Interviewer: A phenylalanine near the N terminus of an archaeal Trm112p-like protein marks the site for this nanobody. The target is: MMFRLMDLLACPICKSFPLKLLIFKKGESRKVGKPPKCEEYCGYDGKSVSELDRLHCDICAKVEIIDGMLICPSCGRWYPIEEEIPRMMPDEFREKDEELKFLKKHASAIPSEILMNGKPFHL

The starting binder is: QVQLQESGGGLVQAGGSLTLSCAVSGLTFEVWDMGWFRQAPGKEREFVAAINWDGDRTYYTDSVKGRFTISRDNAKNTVFLQMNSLKPEDTAVYYCAAKPYYYGYNYDPRVNYDYWGQGTQVTVSS

A model of the two together, with the target as the first chain:
Amino acid sequence: MMFRLMDLLACPICKSFPLKLLIFKKGESRKVGKPPKCEEYCGYDGKSVSELDRLHCDICAKVEIIDGMLICPSCGRWYPIEEEIPRMMPDEFREKDEELKFLKKHASAIPSEILMNGKPFHL
Amino acid sequence: QVQLQESGGGLVQAGGSLTLSCAVSGLTFEVWDMGWFRQAPGKEREFVAAINWDGDRTYYTDSVKGRFTISRDNAKNTVFLQMNSLKPEDTAVYYCAAKPYYYGYNYDPRVNYDYWGQGTQVTVSS
């Protein structure tokens, strides 16, 4: 997942935008060329585009988010980023056993509040 | 199990130096921000310094700027506080702490720490 995708993603349940991001693992992007410009939200700097004096798109475009978590600031639901893929599914399409495996796998990188009290799944 | 273990405290004369270390286990250290706090007897715990997860941003309380330096070694899962030009008012129990870094939050280096060490005593004699 690229930071650019933060300008496009909203909570599938409450439609809140932008989402919050935790990174568990990052690497170098293998994509070439310029990504589309962010319109509303800069995921790299964590701010609205209108609030930024300078954009860091050259640096931002070099980063691949391998593993991480997206968090809705409104309802508190978390969504996994696994092997570069964000899994933005409504609760009815999420399997509890697989979601708990993700939490266990990344437990040392996940805040304790999410591990113990996270929505829709926690340990 | 998450553990933060401070070391390097002790007794030192005013004007002297100490290096504190904090060894971290049970976390993916390279994605956590680290901080140092201190608590003198009869006072509230106060923020001293913080360093972000990749080490490119540091923060200090005003009373320690220019005297203290925070650093980290992600290969050793360790955060350090180099304390120079020590004063008697630096006498306290020093705590290491860890917090997650969220993109898209208003960042305050002084708050929202999830994990804390047991503390190490620093005593500065006049």

How are edits judged?

Designer: By comparing predicted interfaces, so structures and outcomes alike are computed, not measured. Each step edits the baseline, the best design so far. Numbering is sequential along each chain, without an antibody scheme.

Interviewer: After Y101F and D114H, does the binder bind more or less avidly?

Designer: Far less avidly, the prediction suggests. In CDR3, Y101 grazes target L21 and L22, and D114 hydrogen-bonds to the backbone of target S112. The variant has no reliable pose, and neither edit can be blamed alone.

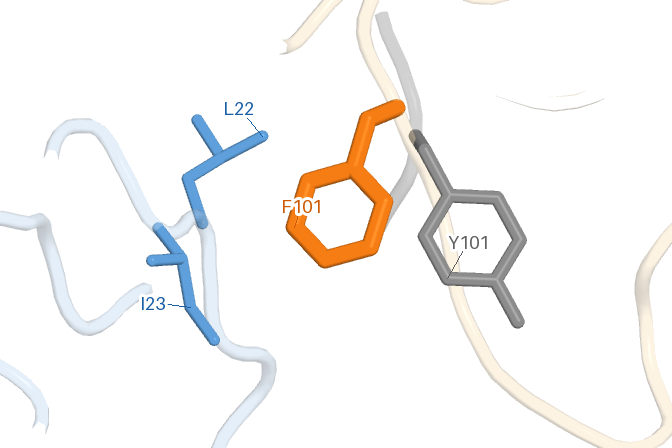
Y101F overlaid on the earlier pose near target L22 and I23, with the old side chain gray, the new orange and target residues blue. Here and below, any dashes link polar atoms that lie close in one sampled model; the text follows the consensus of the predictions, so the two can differ.

Interviewer: Suppose V31E is introduced. What happens to binding?

Designer: It is predicted to weaken sharply. V31 in CDR1 rests against target F24 and A109, a nonpolar patch that probably resists burying a charge. No convincing pose remains.

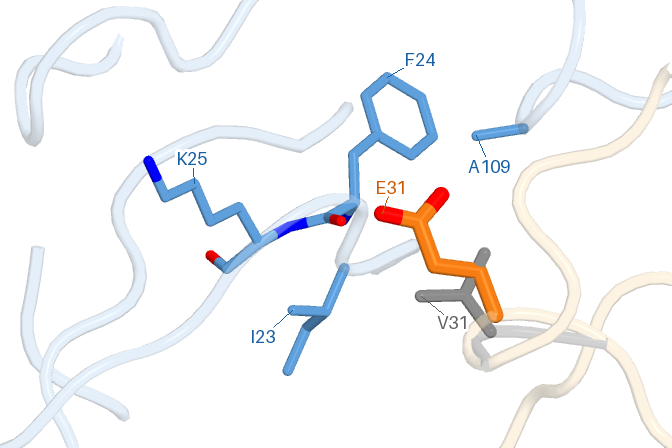
V31E overlaid on the earlier pose, near target F24 and A109.

Interviewer: Does the binder bind better with V111T?

Designer: Yes, better, as modelled, and the edit enters the baseline. Neither side chain at this CDR3 position steadily touches the target, so contacts don't explain the gain.

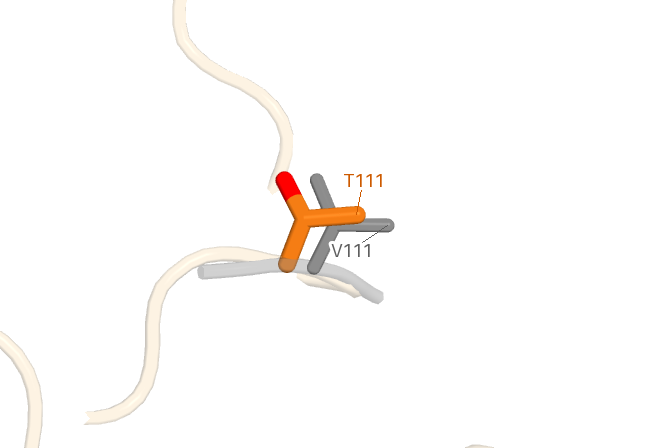
V111T, with no target residue close enough to draw.

Interviewer: Can you tell me whether P100Q improves or worsens binding?

Designer: It greatly worsens predicted binding. P100 in CDR3 sits against target P111, while the glutamine variant cannot be placed confidently. Proline may supply both a compact nonpolar contact and a stiffer loop.

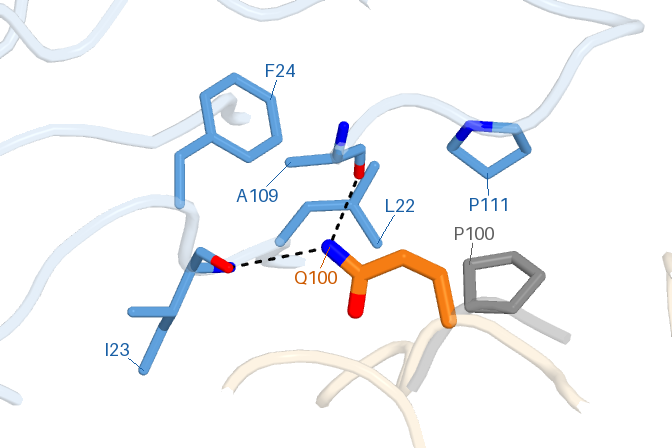
P100Q near target F24, A109 and P111.

Interviewer: How would you describe the impact of Y105S?

Designer: Strongly positive in the prediction, making a new baseline. Y105 in CDR3 leans on target K20, which serine only brushes, and binder Y102 gains packing against target P111. Perhaps removing the ring lets the loop settle differently.

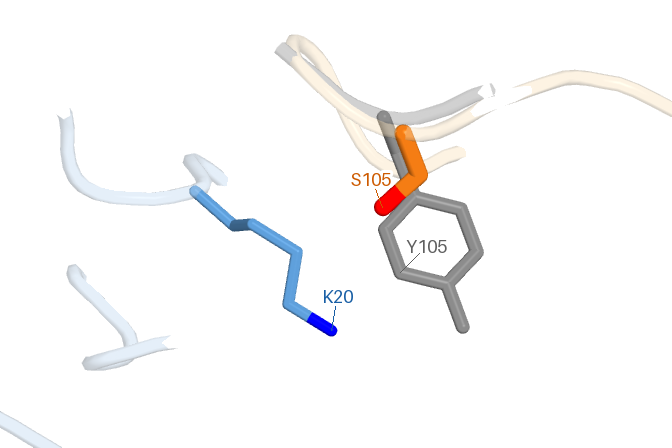
Y105S beside target K20.

Interviewer: After S105R, is binding more or less avid?

Designer: Much less, by the computation, so serine stays. Its light touch on target K20 gives way to an uncertain pose, possibly because arginine and that lysine repel each other.

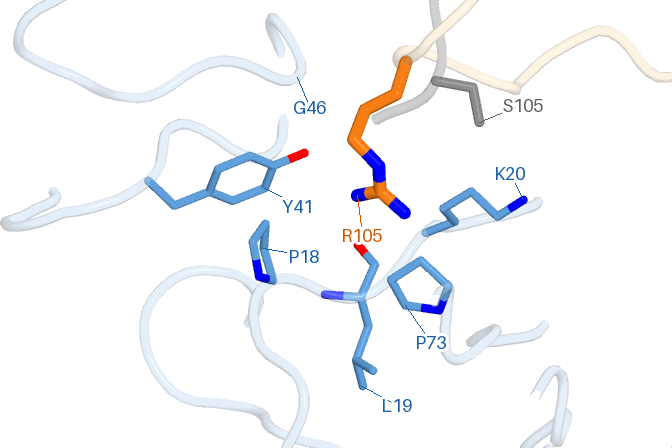
S105R overlaid on the earlier pose, near target K20, Y41 and G46.

Interviewer: Suppose Y101N and S105Y come together. What happens?

Designer: Binding is expected to improve, and both carry forward. Where Y101 only skims the target, N101 packs against target I23 and hydrogen-bonds to its backbone, as suits a short amide beside a strand. The restored Y105 grazes target Y41 and G46. Binder W53 gains contact with target I23, and binder D54 a salt bridge with target K26, while binder D114 loses its bonds to target S112. Only Y101N separates this design from the earlier V111T baseline, so asparagine accounts for that advance.

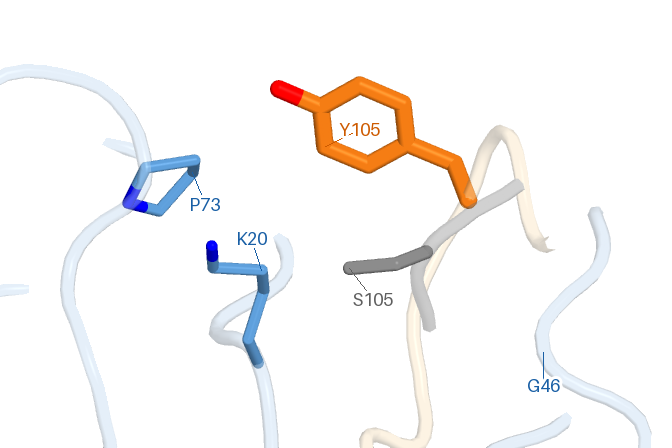
S105Y near target K20, G46 and P73.

Interviewer: Is binding better with W53Y and P100L?

Designer: No, it is predicted to be far worse. W53 in CDR2 covers target I23 and K26, and P100 meets target P111. The variant lacks a dependable pose; a smaller ring, a looser loop or both could be responsible.

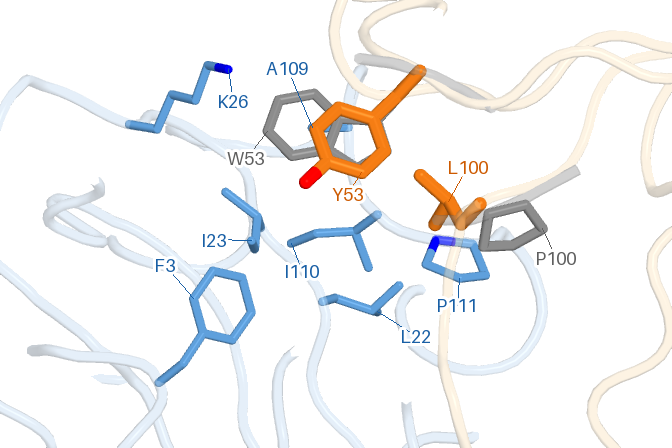
W53Y and P100L overlaid on the earlier pose, near target I23, K26 and P111.

Interviewer: Does D54L improve or worsen binding?

Designer: Neither; the prediction looks neutral, so D54 stays. This CDR2 position trades its salt bridge with target K26 for packing against target K26 and V63, and binder R57 gains packing against target Y44. Nonpolar contact may offset the lost charge pair.

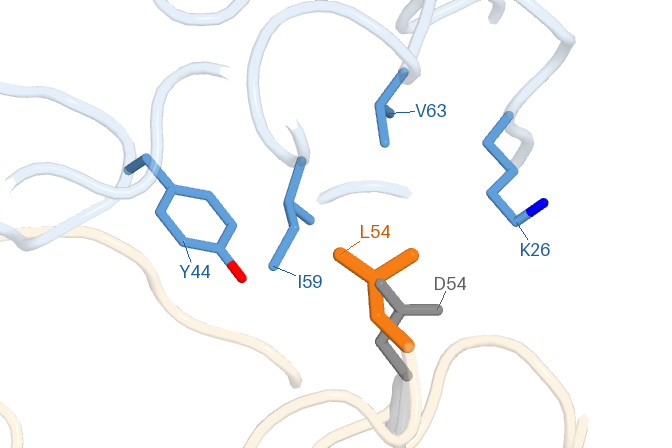
D54L near target K26, Y44 and V63.

Interviewer: What is the impact of R57M with N101W?

Designer: Strongly negative, as computed. R57 in CDR2 bonds to the backbone of target Y44 and pairs with target D45, while N101 holds target I23. Methionine lacks the charge and tryptophan may crowd the strand, but no trustworthy pose emerges and their effects can't be separated.

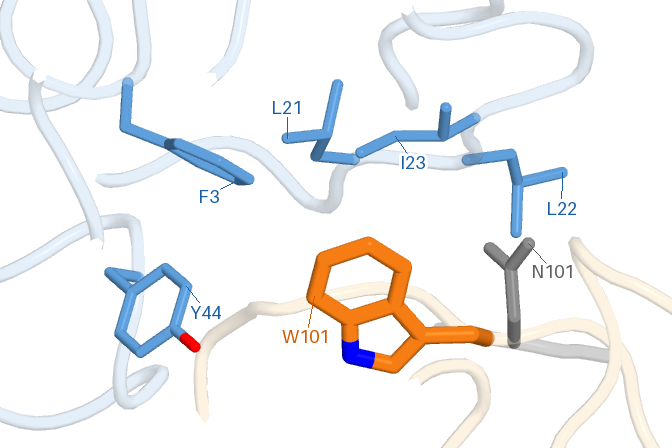
N101W near target L21, L22 and I23.

Interviewer: After Y115A, does it bind more or less avidly?

Designer: Less avidly, the prediction says. This CDR3 position loses its faint contact with target S112. Binder D114 gains a hydrogen bond there, but binder N101 stops packing against target I23. The tyrosine may help support the loop.

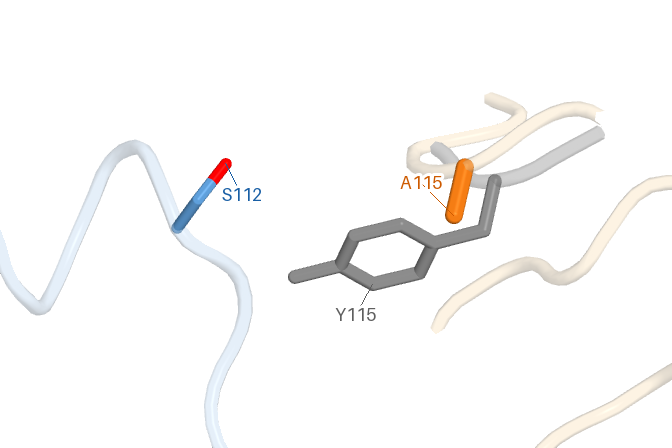
Y115A beside target S112.

Interviewer: Suppose D54L is paired with D56E. What follows?

Designer: Little change in predicted binding, so the baseline stands. Leucine again replaces the salt bridge to target K26 with packing, and either acid at CDR2 position 56 hydrogen-bonds to target Y44. New backbone bonds, from binder G104 to target Y41 and G43 and from binder Y105 to target Y41, bring no evident gain.

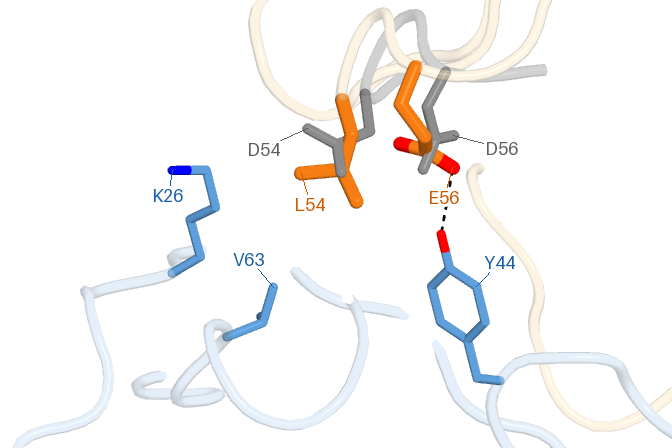
D54L and D56E near target K26, Y44 and V63.

Interviewer: Does it bind better with W53A?

Designer: No, worse, as modelled. Alanine loses the ring's contacts with target I23 and K26, and binder N101 also lets go of I23. The broad indole probably helps seat both loops on the strand.

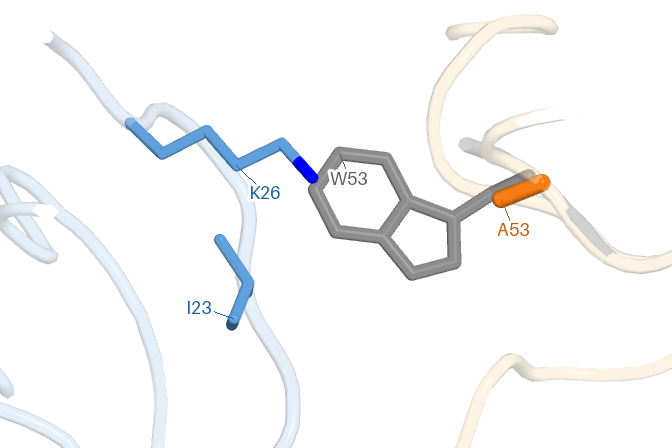
W53A near target I23 and K26.

Interviewer: Can you tell me whether N101R helps or hurts?

Designer: It hurts predicted binding badly. The hydrogen bond and packing at target I23 give way to glancing contact with target L21 and L22, and binder D54 loses its salt bridge. Arginine seems too long to fit as asparagine does.

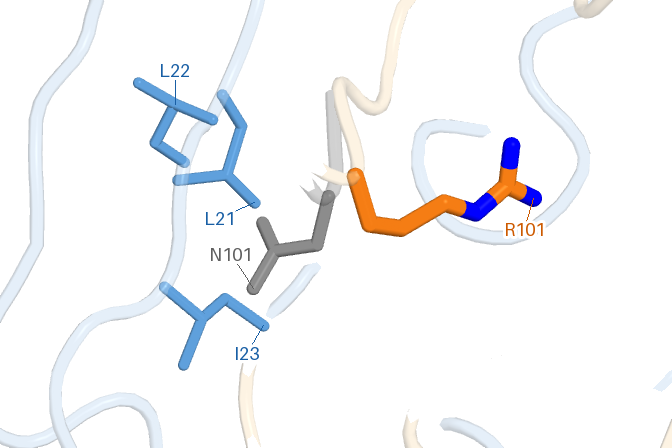
N101R near target L21, L22 and I23.

Interviewer: How would you describe the impact of D54S with G104R?

Designer: Very negative in the prediction. Serine loses the link to target K26. In CDR3, G104 skims target Y41 and G46, and arginine only G46. Serine lacks leucine's compensating packing, and the loop may need glycine's flexibility, but neither cause is isolated.

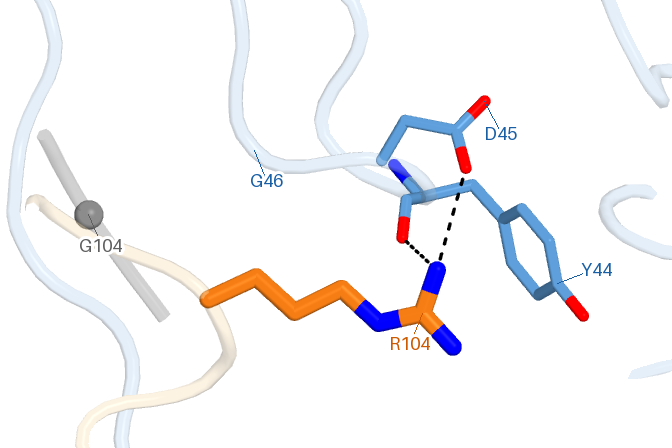
G104R near target Y44, D45 and G46, with the old binder overlaid on the new pose.

Interviewer: After Y103L, is binding more or less avid?

Designer: Far less, as computed. Leucine at this CDR3 position keeps the packing against target F3 and L21 and the backbone bond to L21, but loses target I23. Extra contacts, binder V31 with target I23 and binder R57 with target Y44, don't compensate. Tyrosine's ring probably spans the hydrophobic patch better.

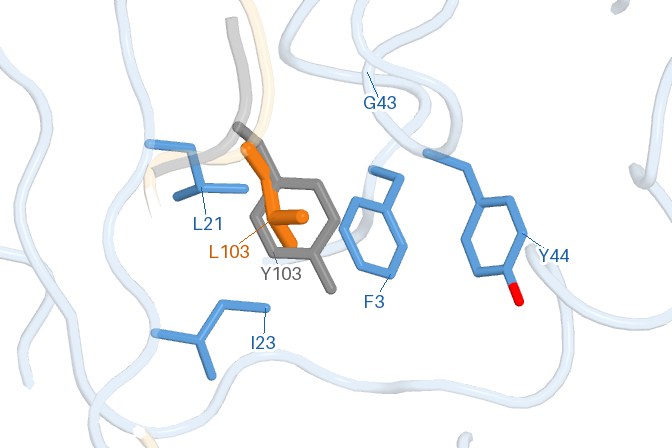
Y103L near target F3, L21 and I23.

Interviewer: Which design is best overall?

Designer: The one carrying Y101N and V111T, with a confidently modelled interface and far better predicted binding than the start: QVQLQESGGGLVQAGGSLTLSCAVSGLTFEVWDMGWFRQAPGKEREFVAAINWDGDRTYYTDSVKGRFTISRDNAKNTVFLQMNSLKPEDTAVYYCAAKPNYYGYNYDPRTNYDYWGQGTQVTVSS

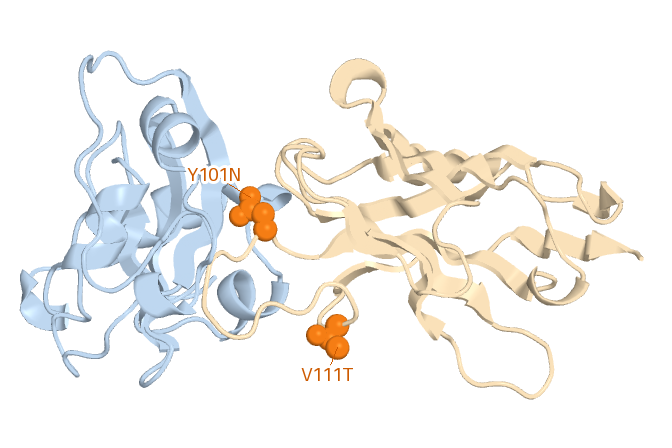
The final complex, target pale blue and binder pale orange, with the side chains changed by Y101N and V111T as orange spheres.

Interviewer: What does this target want from a binder?

Designer: The predictions favor a close fit along the target strand from K20 to K26: binder N101 bonding to its backbone, with the aromatic W53 and Y103 covering its side chains. They favor nonpolar binder V31 against target F24 and A109, and binder P100 against target P111. Binder T111 and Y115 help despite little or no contact.

Binder position 54 accepts aspartate or leucine, and 56 appears to accept either acid. Position 105 prefers serine alongside Y101, but that is untested alongside N101. The predictions argue against glutamate at 31, glutamine at 100, arginine at 101 or 105, and removing the rings at 53, 103 or 115.